A nanobody against a Bacillota ribosomal-protein-serine acetyltransferase

The surface this nanobody covers is made mostly of loops and strands, with a short stretch of helix at one side, and it mixes aromatic and aliphatic side chains with polar and charged ones. It belongs to a ribosomal-protein-serine acetyltransferase from Bacillota, and the sequence used may be a single domain of that protein. All structures and binding outcomes here are computational predictions, and none has been measured.

Target: MIIETKRLSLRTFQEKDFADTFAIYKDNETCRYLLHDPWTSETAEDLFNVKISNSQLKRDQMLNLAVVFQNKIIGDLYVWYTDMRETVELGYSFNRAVSGNGFATEALQKLIHVLFEELDIHRIQVNIDSRNQASKKLCERLGMRIEGNFIEDYWNKGEWTMCKVYVGSRKI

Starting nanobody: QVQLVESGGGLVQAGGSLRLSCAASGFISAMAYIYWYRQAPGKEREWVAAIITGFGYIEYADSVKGRFTISRDNAKNTVYLQMNSLKPEDTAVYYCYVRSNGGYWGQGTQVTVSA

Folding the sequences together gives this model.
Amino acid sequence: MIIETKRLSLRTFQEKDFADTFAIYKDNETCRYLLHDPWTSETAEDLFNVKISNSQLKRDQMLNLAVVFQNKIIGDLYVWYTDMRETVELGYSFNRAVSGNGFATEALQKLIHVLFEELDIHRIQVNIDSRNQASKKLCERLGMRIEGNFIEDYWNKGEWTMCKVYVGSRKI
Amino acid sequence: QVQLVESGGGLVQAGGSLRLSCAASGFISAMAYIYWYRQAPGKEREWVAAIITGFGYIEYADSVKGRFTISRDNAKNTVYLQMNSLKPEDTAVYYCYVRSNGGYWGQGTQVTVSA
Repeated sequence: MIIETKRLSLRTFQEKDFADTFAIYKDNETCRYLLHDPWTSETAEDLFNVKISNSQLKRDQMLNLAVVFQNKIIGDLYVWYTDMRETVELGYSFNRAVSGNGFATEALQKLIHVLFEELDIHRIQVNIDSRNQASKKLCERLGMRIEGNFIEDYWNKGEWTMCKVYVGSRKI
Repeated sequence: QVQLVESGGGLVQAGGSLRLSCAASGFISAMAYIYWYRQAPGKEREWVAAIITGFGYIEYADSVKGRFTISRDNAKNTVYLQMNSLKPEDTAVYYCYVRSNGGYWGQGTQVTVSA
């Protein structure tokens, strides 16, 4: 799968993407609100191979799309089904060095369009840690509505966390 | 609804190995935690290992770290627990568990480690 924007290509991960992907996920701040710790040299190859295997949106696996800018991987978009028909969750991680350039908005606007118009998705959910202001602002720029504010609903990295749920729906 | 069926338990001598399987039917999100727990006679159920398959993230209880390995075969919708260097204190009923809108437990499989 390849999706094009004005500046970006969104495609499945390839073996050549390892070094750029490791640079994203070894960063403590990038992983602060993720469900996992930063990658280490001991764990990176195995964790990266999972992203390569996540090559199709299926009921039993996540889809990972590399965000490519000028032949470098600057981000990772991930999409997976919920147990409700035509409903997915969406996540993302971007290299902090490219922040402030509108890349996350550009990539996600196109991916959301493809999910609704080409993949027959009805509803897209983004679950964020309530402390994650950057993601809150991003969801707002994408035109998503808040539908949930959950107090201590999720266990993540040794603590109960608060979650906000942002939602987009396919327009009829 | 999710149904979980464990298998692979048995009697083994200390220092031996066993591989447990947890076969799942029904939907499990790529972002759900899948756990192994165990319960020794007269004790509370305790956490052993966990996996989130979408990221490949894995965690172990300190008492089993380095001896047990959790993995998942997505094609078979099955989670495994490879148990090496088994000790008598590992004797327990082992359960798999998925947290999804209330949670789902398997029936358990007995592991007995003789001295």

Residues are numbered sequentially along each chain, without an antibody numbering scheme. At the start, the binder's CDR1 rests F27 against target R59, Y81, T82 and D83, with A30 and M31 on target M62. In CDR2, I52 lies on target L35, F55 and Y57 lie on target H36, and the backbone of G54 hydrogen-bonds to target N54. Every mutation is in the binder, and each design is built on and compared with the incumbent, the best design so far.

Design 1. With F27->L in CDR1 and F55->W, G56->E and Y57->F in CDR2, the nanobody is expected to be a much weaker binder. The mutations alter the ring beside target R59 and Y81 and both rings on target H36, and add a charge where glycine grazed target L47 and V50. No reliable pose emerges, so the loss cannot be traced to any one of them.

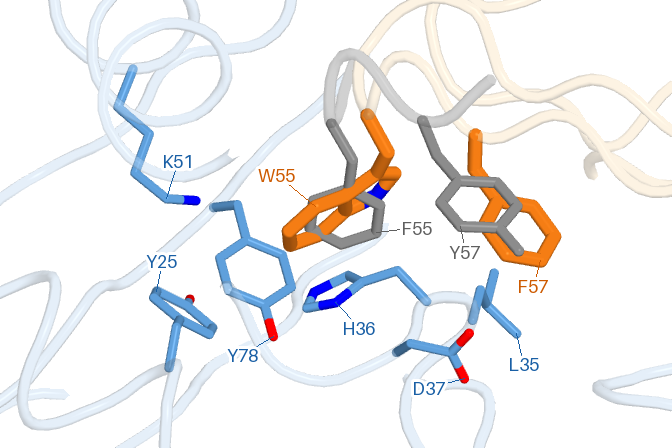
F55->W and Y57->F near target L35, H36, D37 and Y78, with old side chains in gray, new ones in orange and target residues in blue. The close-ups each come from a single predicted structure, whose polar contacts are dashed; the description keeps to bonds found in a majority of the models.

Design 2. F27->I, S29->L, A30->H and F55->W make binding far less likely, by the model. Binder S29 only brushes target W80 and Y81, and A30 sits against target M62, so two small side chains grow while F27 loses its ring. The complex cannot be placed with confidence. This design shares F55->W and the loss of F27 with the previous one, but neither is tested alone.

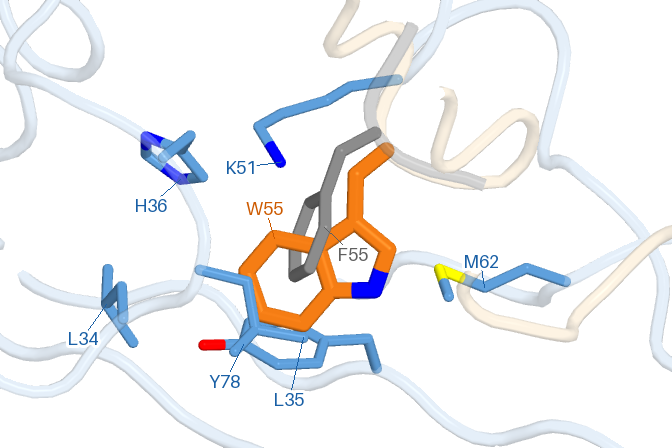
F55->W beside target L35, H36, M62 and Y78.

Design 3. Y33->K in CDR1 with F55->M in CDR2 gives what is expected to be a stronger binder. Y33 had only a glancing touch on target L35 and Y154, and the lysine makes no lasting contact. M55 keeps the packing on target H36 and trades target Y78 for M62. A flexible hydrophobic chain may fit this spot better than a rigid ring, although either mutation could be responsible. Both carry forward in the new incumbent.

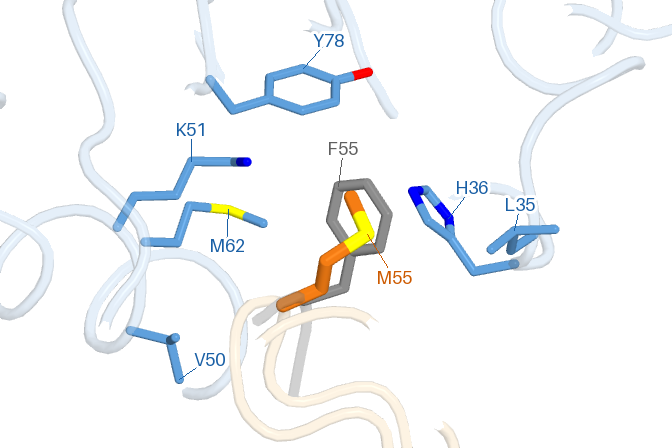
F55->M among target H36, M62 and Y78.

Design 4. The pair F27->A and G54->Y is far less likely to bind, by the model. Alanine removes most of the side chain that lay on target R59, T82 and D83, while tyrosine adds bulk where the binder's backbone meets target N54. Either could plausibly disturb the fit, and there is no dependable pose to tell them apart.

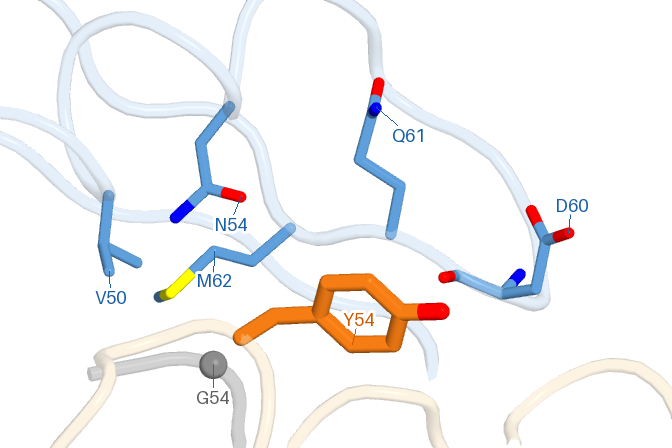
G54->Y near target N54, D60, Q61 and M62.

Design 5. A much weaker binder is expected from F27->L with G54->D. Leucine stays hydrophobic but lacks the flat face that phenylalanine offers target R59, and aspartate brings a negative charge into the neighborhood of target D60. These are possible costs only, since the model again finds no convincing arrangement.

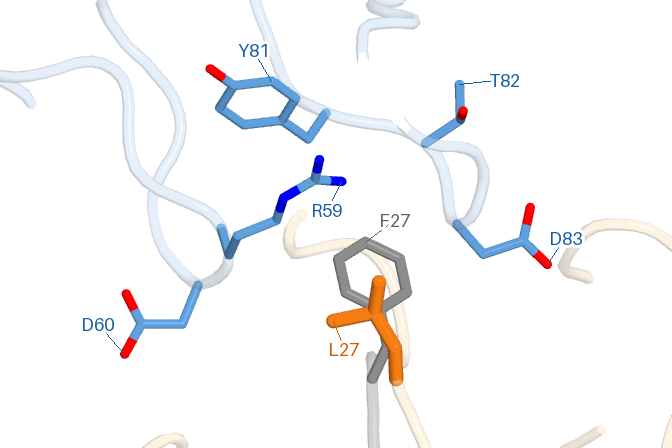
F27->L beside target R59, Y81, T82 and D83.

Design 6. M31->G and M55->L leave the design about as likely to bind as the incumbent, by the model. Glycine gives up most of the packing on target M62 and W80, while L55 keeps target M62 and swaps H36 for Y78. Elsewhere, binder K33 hydrogen-bonds to target N156, binder Y35 hydrogen-bonds to the backbone of target W155, and binder R99 forms a salt bridge with target D153. The gains may offset the lost packing. The incumbent stays.

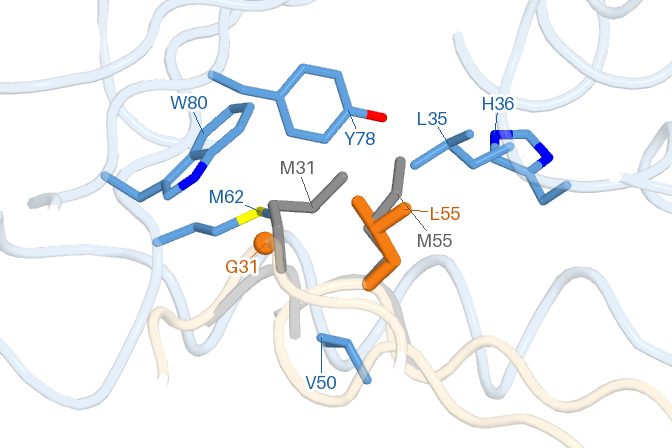
M55->L and M31->G near target H36, M62, Y78 and W80.

Design 7. G54->F with Y57->W, both in CDR2, is expected to be a weaker binder. Locally, each adds contact. F54 keeps the backbone hydrogen bond to target N54 and lies against target D60, Q61 and M62, while W57 extends from target H36 to D37 and L47. However, N101 in the binder's CDR3 loses its hydrogen bond to target D83, which suggests that extra packing in one loop can cost a contact in another.

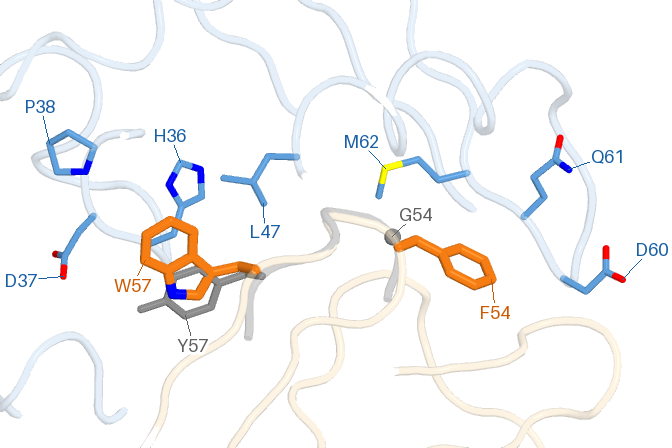
Y57->W and G54->F with target H36, D37, L47, D60, Q61 and M62.

Design 8. Binding is less likely, by the model, after F27->R, A30->L, G54->A and Y57->H. R27 still touches target D83 but places its positive charge near target R59, a probable repulsion. L30 keeps target Q61 and exchanges M62 for D60 and W80. A54 retains the bond to target N54 and adds contact with M62, and H57 stays on target H36. The hydrogen bond from binder N101 to target D83 is lost here too.

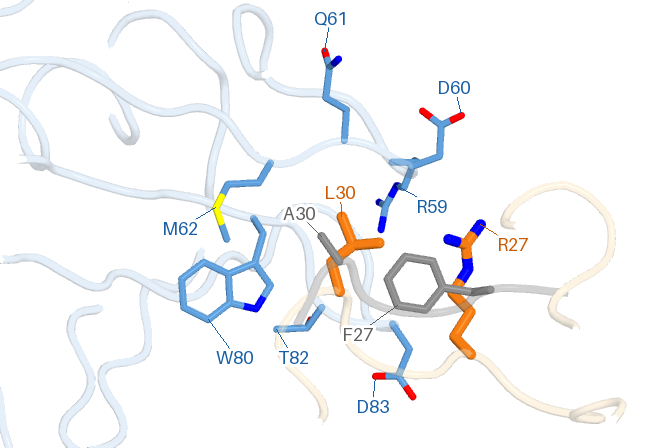
F27->R and A30->L near target R59, D60, Q61, W80 and D83.

Design 9. I28->F, M31->F, G54->L and Y57->L yield what is expected to be a much weaker binder. I28 has no regular contact with the target, but M31 lies on target M62 and W80, G54 meets target N54, and Y57 covers target H36. Crowding by the new side chains at 31 and 54 is one possibility, though no trustworthy pose is available to check it.

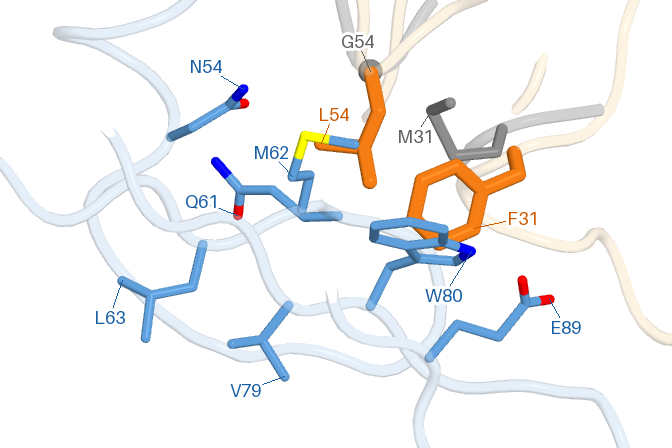
M31->F and G54->L near target N54, M62 and W80, with the variant laid onto the earlier design's pose.

Design 10. By the model, F27->D with G56->I is far less likely to bind, and its placement is uncertain. Aspartate could in principle pair with target R59, but it also removes the ring and brings a like charge toward target D83. Isoleucine puts a branched side chain where glycine passes the helix bearing target L47 and V50.

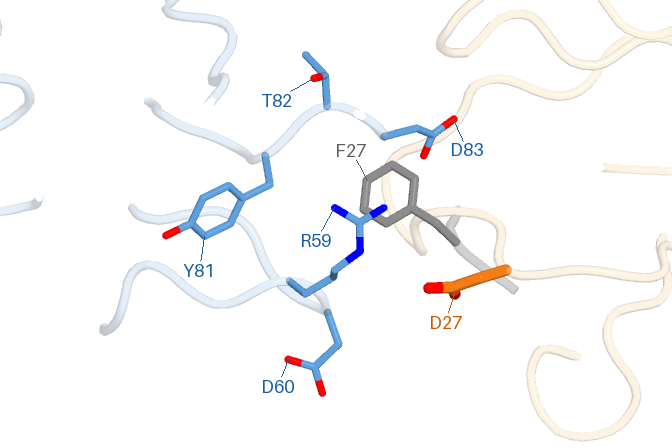
F27->D beside target R59, D60, T82 and D83.

Design 11. The combination of S29->P, Y57->W, R99->K and G103->H is expected to be a stronger binder. P29 grazes target W80 and Y81 just as serine did. The larger ring of W57 spans target H36, D37 and L47. In CDR3, K99 lies against target Y154 where arginine had no consistent contact, and H103 has no stable partner. The new packing at 57 and 99 may explain the gain. W57 makes the same contacts as in design 7, which casts suspicion on G54->F there. All four mutations enter the incumbent.

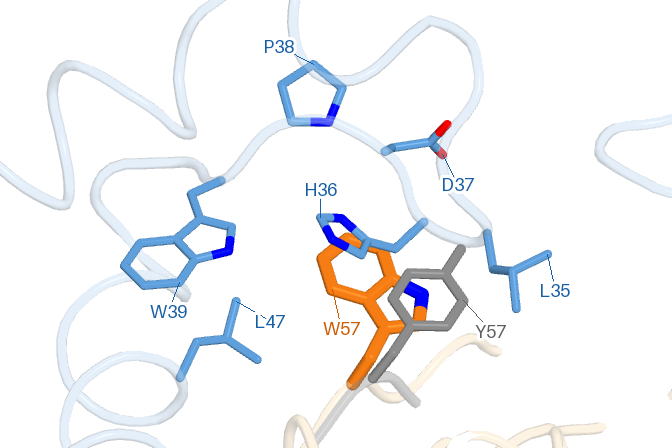
Y57->W against target H36, D37 and L47.

Design 12. G56->L and N101->A produce a design that is far less likely to bind, by the model. Alanine cannot make the side-chain hydrogen bond that asparagine offers target D83. Leucine might seem suited to target L47 and V50, but there may be no room for it, or the loop may need glycine's backbone freedom. The model settles on no clear pose.

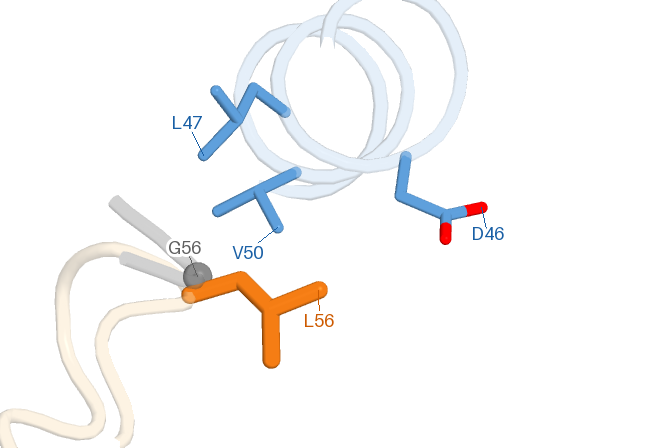
G56->L near target D46, L47 and V50.

Design 13. P29->I, K33->D, M55->P and E59->D are expected to make a much weaker binder. In the incumbent, K33 hydrogen-bonds to the backbone of target L35, and aspartate both shortens that side chain and reverses its charge. Proline replaces the methionine on target H36 and constrains the CDR2 backbone. Binder residues 29 and 59 had only light contacts. Without a credible pose, the cause remains open.

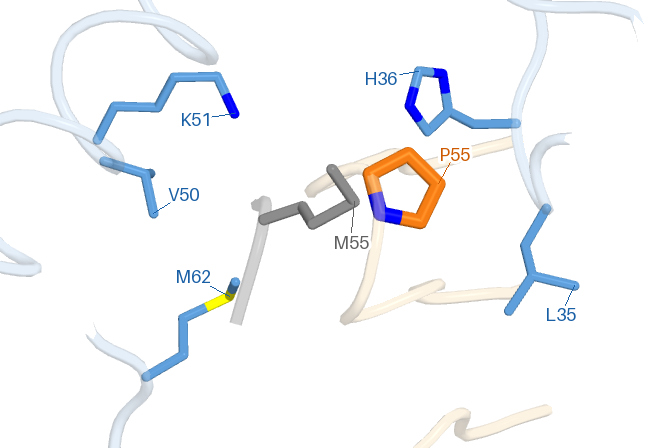
M55->P near target L35, H36 and M62, with the variant laid onto the earlier design's pose.

Design 14. With G56->S and N101->H, binding is far less likely, by the model. These look like mild mutations, since serine is a small addition beside target L47 and V50 and histidine could still donate a hydrogen bond to target D83. Yet no well-defined complex is predicted, suggesting that at least one of these positions has strict geometric needs.

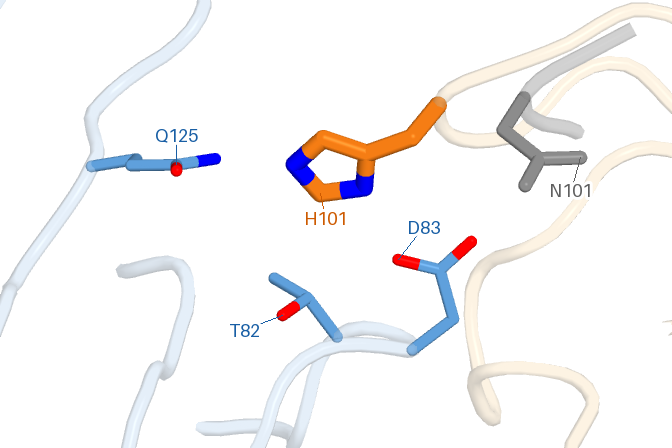
N101->H near target T82, D83 and Q125.

Design 15. A much weaker binder is expected when F27->K, I52->F, G56->F and K99->M are combined. Lysine brings positive charge toward target R59, rings replace the isoleucine on target L35 and the glycine by the target's helix, and the side chain on target Y154 loses its charge. The pose is too uncertain to show which matters most.

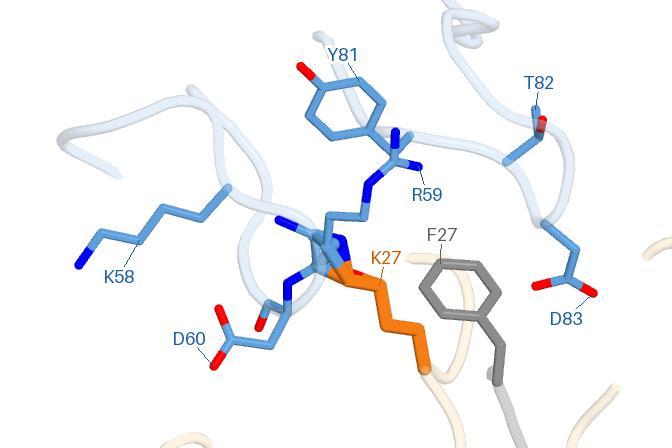
F27->K beside target K58, R59, Y81 and D83.

Design 16. E59->Y in CDR2 and N101->L in CDR3 leave the nanobody far less likely to bind, by the model. Y59 loses the glutamate's faint contact with target L35, and L101 touches target D83 but cannot replace the hydrogen bond. The pose shifts: binder F27 leaves target Y81, T82 and D83 and picks up D60, while M55 gains target M62 and Y78. The bond from N101 may help hold F27 in its site, though E59->Y could also contribute.

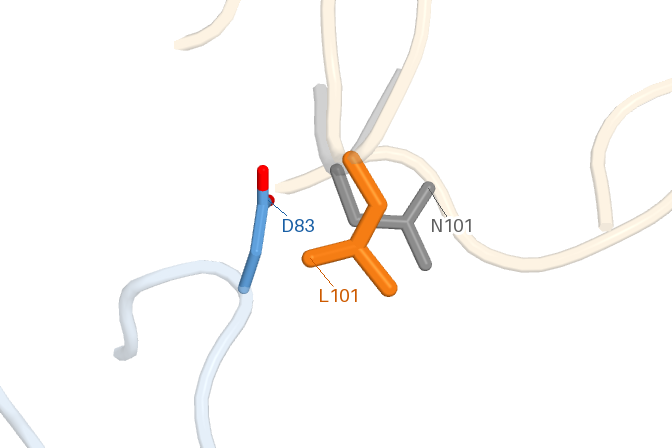
N101->L beside target D83, with the old binder laid onto the new pose.

Design 17. P29->A with M31->G, both in CDR1, is expected to be a stronger binder. A29 skims target W80 and Y81 as proline did, and G31 trades packing on target M62 and W80 for a light touch on them and on target L35. The gains lie elsewhere. Binder Y35 now packs against and hydrogen-bonds to target Y154, and M55 moves from target H36 to M62. Binder Y35 also gained a bond in design 6, so removing the side chain at 31 may let the nanobody settle toward this part of the target. Both mutations carry forward.

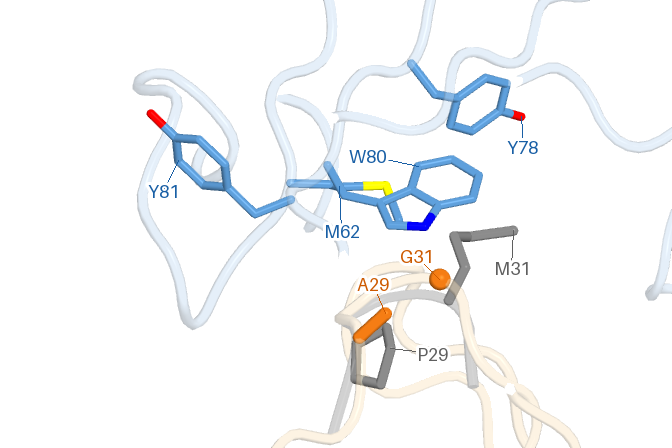
M31->G and P29->A near target M62, W80 and Y81.

Design 18. A30->T with Y35->H, both in CDR1, is expected to bind about as well as the incumbent. T30 keeps target Q61 and exchanges M62 for D60. H35 preserves the hydrogen bond to target Y154 but loses the packing, while binder K33 gains a hydrogen bond to target N156. These exchanges appear to balance, and the incumbent stays.

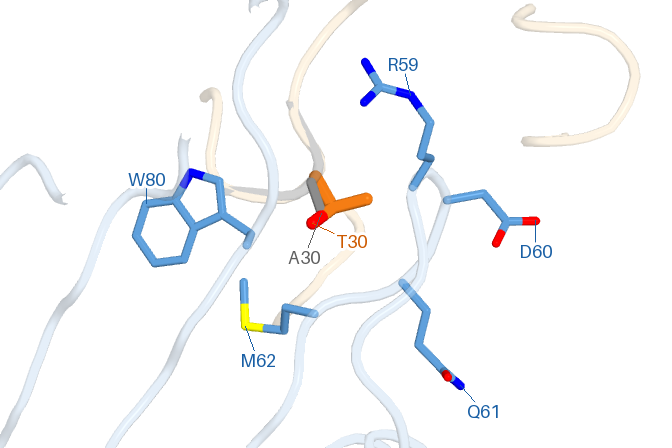
A30->T near target D60, Q61 and M62.

Design 17 is the best overall and is expected to be a much stronger binder than the starting nanobody, although its predicted interface is only moderately confident. It carries S29->A, M31->G, Y33->K, F55->M, Y57->W, R99->K and G103->H.

Final nanobody: QVQLVESGGGLVQAGGSLRLSCAASGFIAAGAKIYWYRQAPGKEREWVAAIITGMGWIEYADSVKGRFTISRDNAKNTVYLQMNSLKPEDTAVYYCYVKSNGHYWGQGTQVTVSA

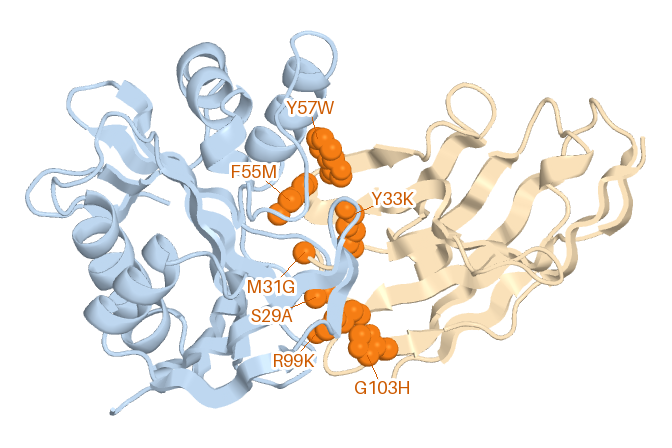
The whole final complex, with the target in pale blue, the binder in pale orange and side chains that differ from the start as orange spheres.

For this target, the predictions favor a phenylalanine at binder position 27 against target R59, Y81, T82 and D83, with small residues at 29 to 31 beside target Q61, M62 and W80. In CDR2 they favor I52 on target L35, the G54 backbone bonded to target N54, a flexible hydrophobic side chain at 55 on target M62 and Y78, and tryptophan at 57 across target H36, D37 and L47.

They also favor partners for target D153 and Y154. In the final model, binder Y35 bonds to and packs on Y154, K99 lies on that ring and forms a salt bridge with D153, and H103 bonds to the D153 backbone. Binder K33 adds a bond to the backbone of target L35. Binder E59 sits near the like charge of target D37, a possible weakness that no design isolates.

The predictions weigh against replacing binder F27, G54, G56 or N101, even though N101's bond to target D83 is not among the final model's main contacts. Every design that changes one of these is expected to be a weaker binder, but each also carries other mutations, so the individual costs remain inferences.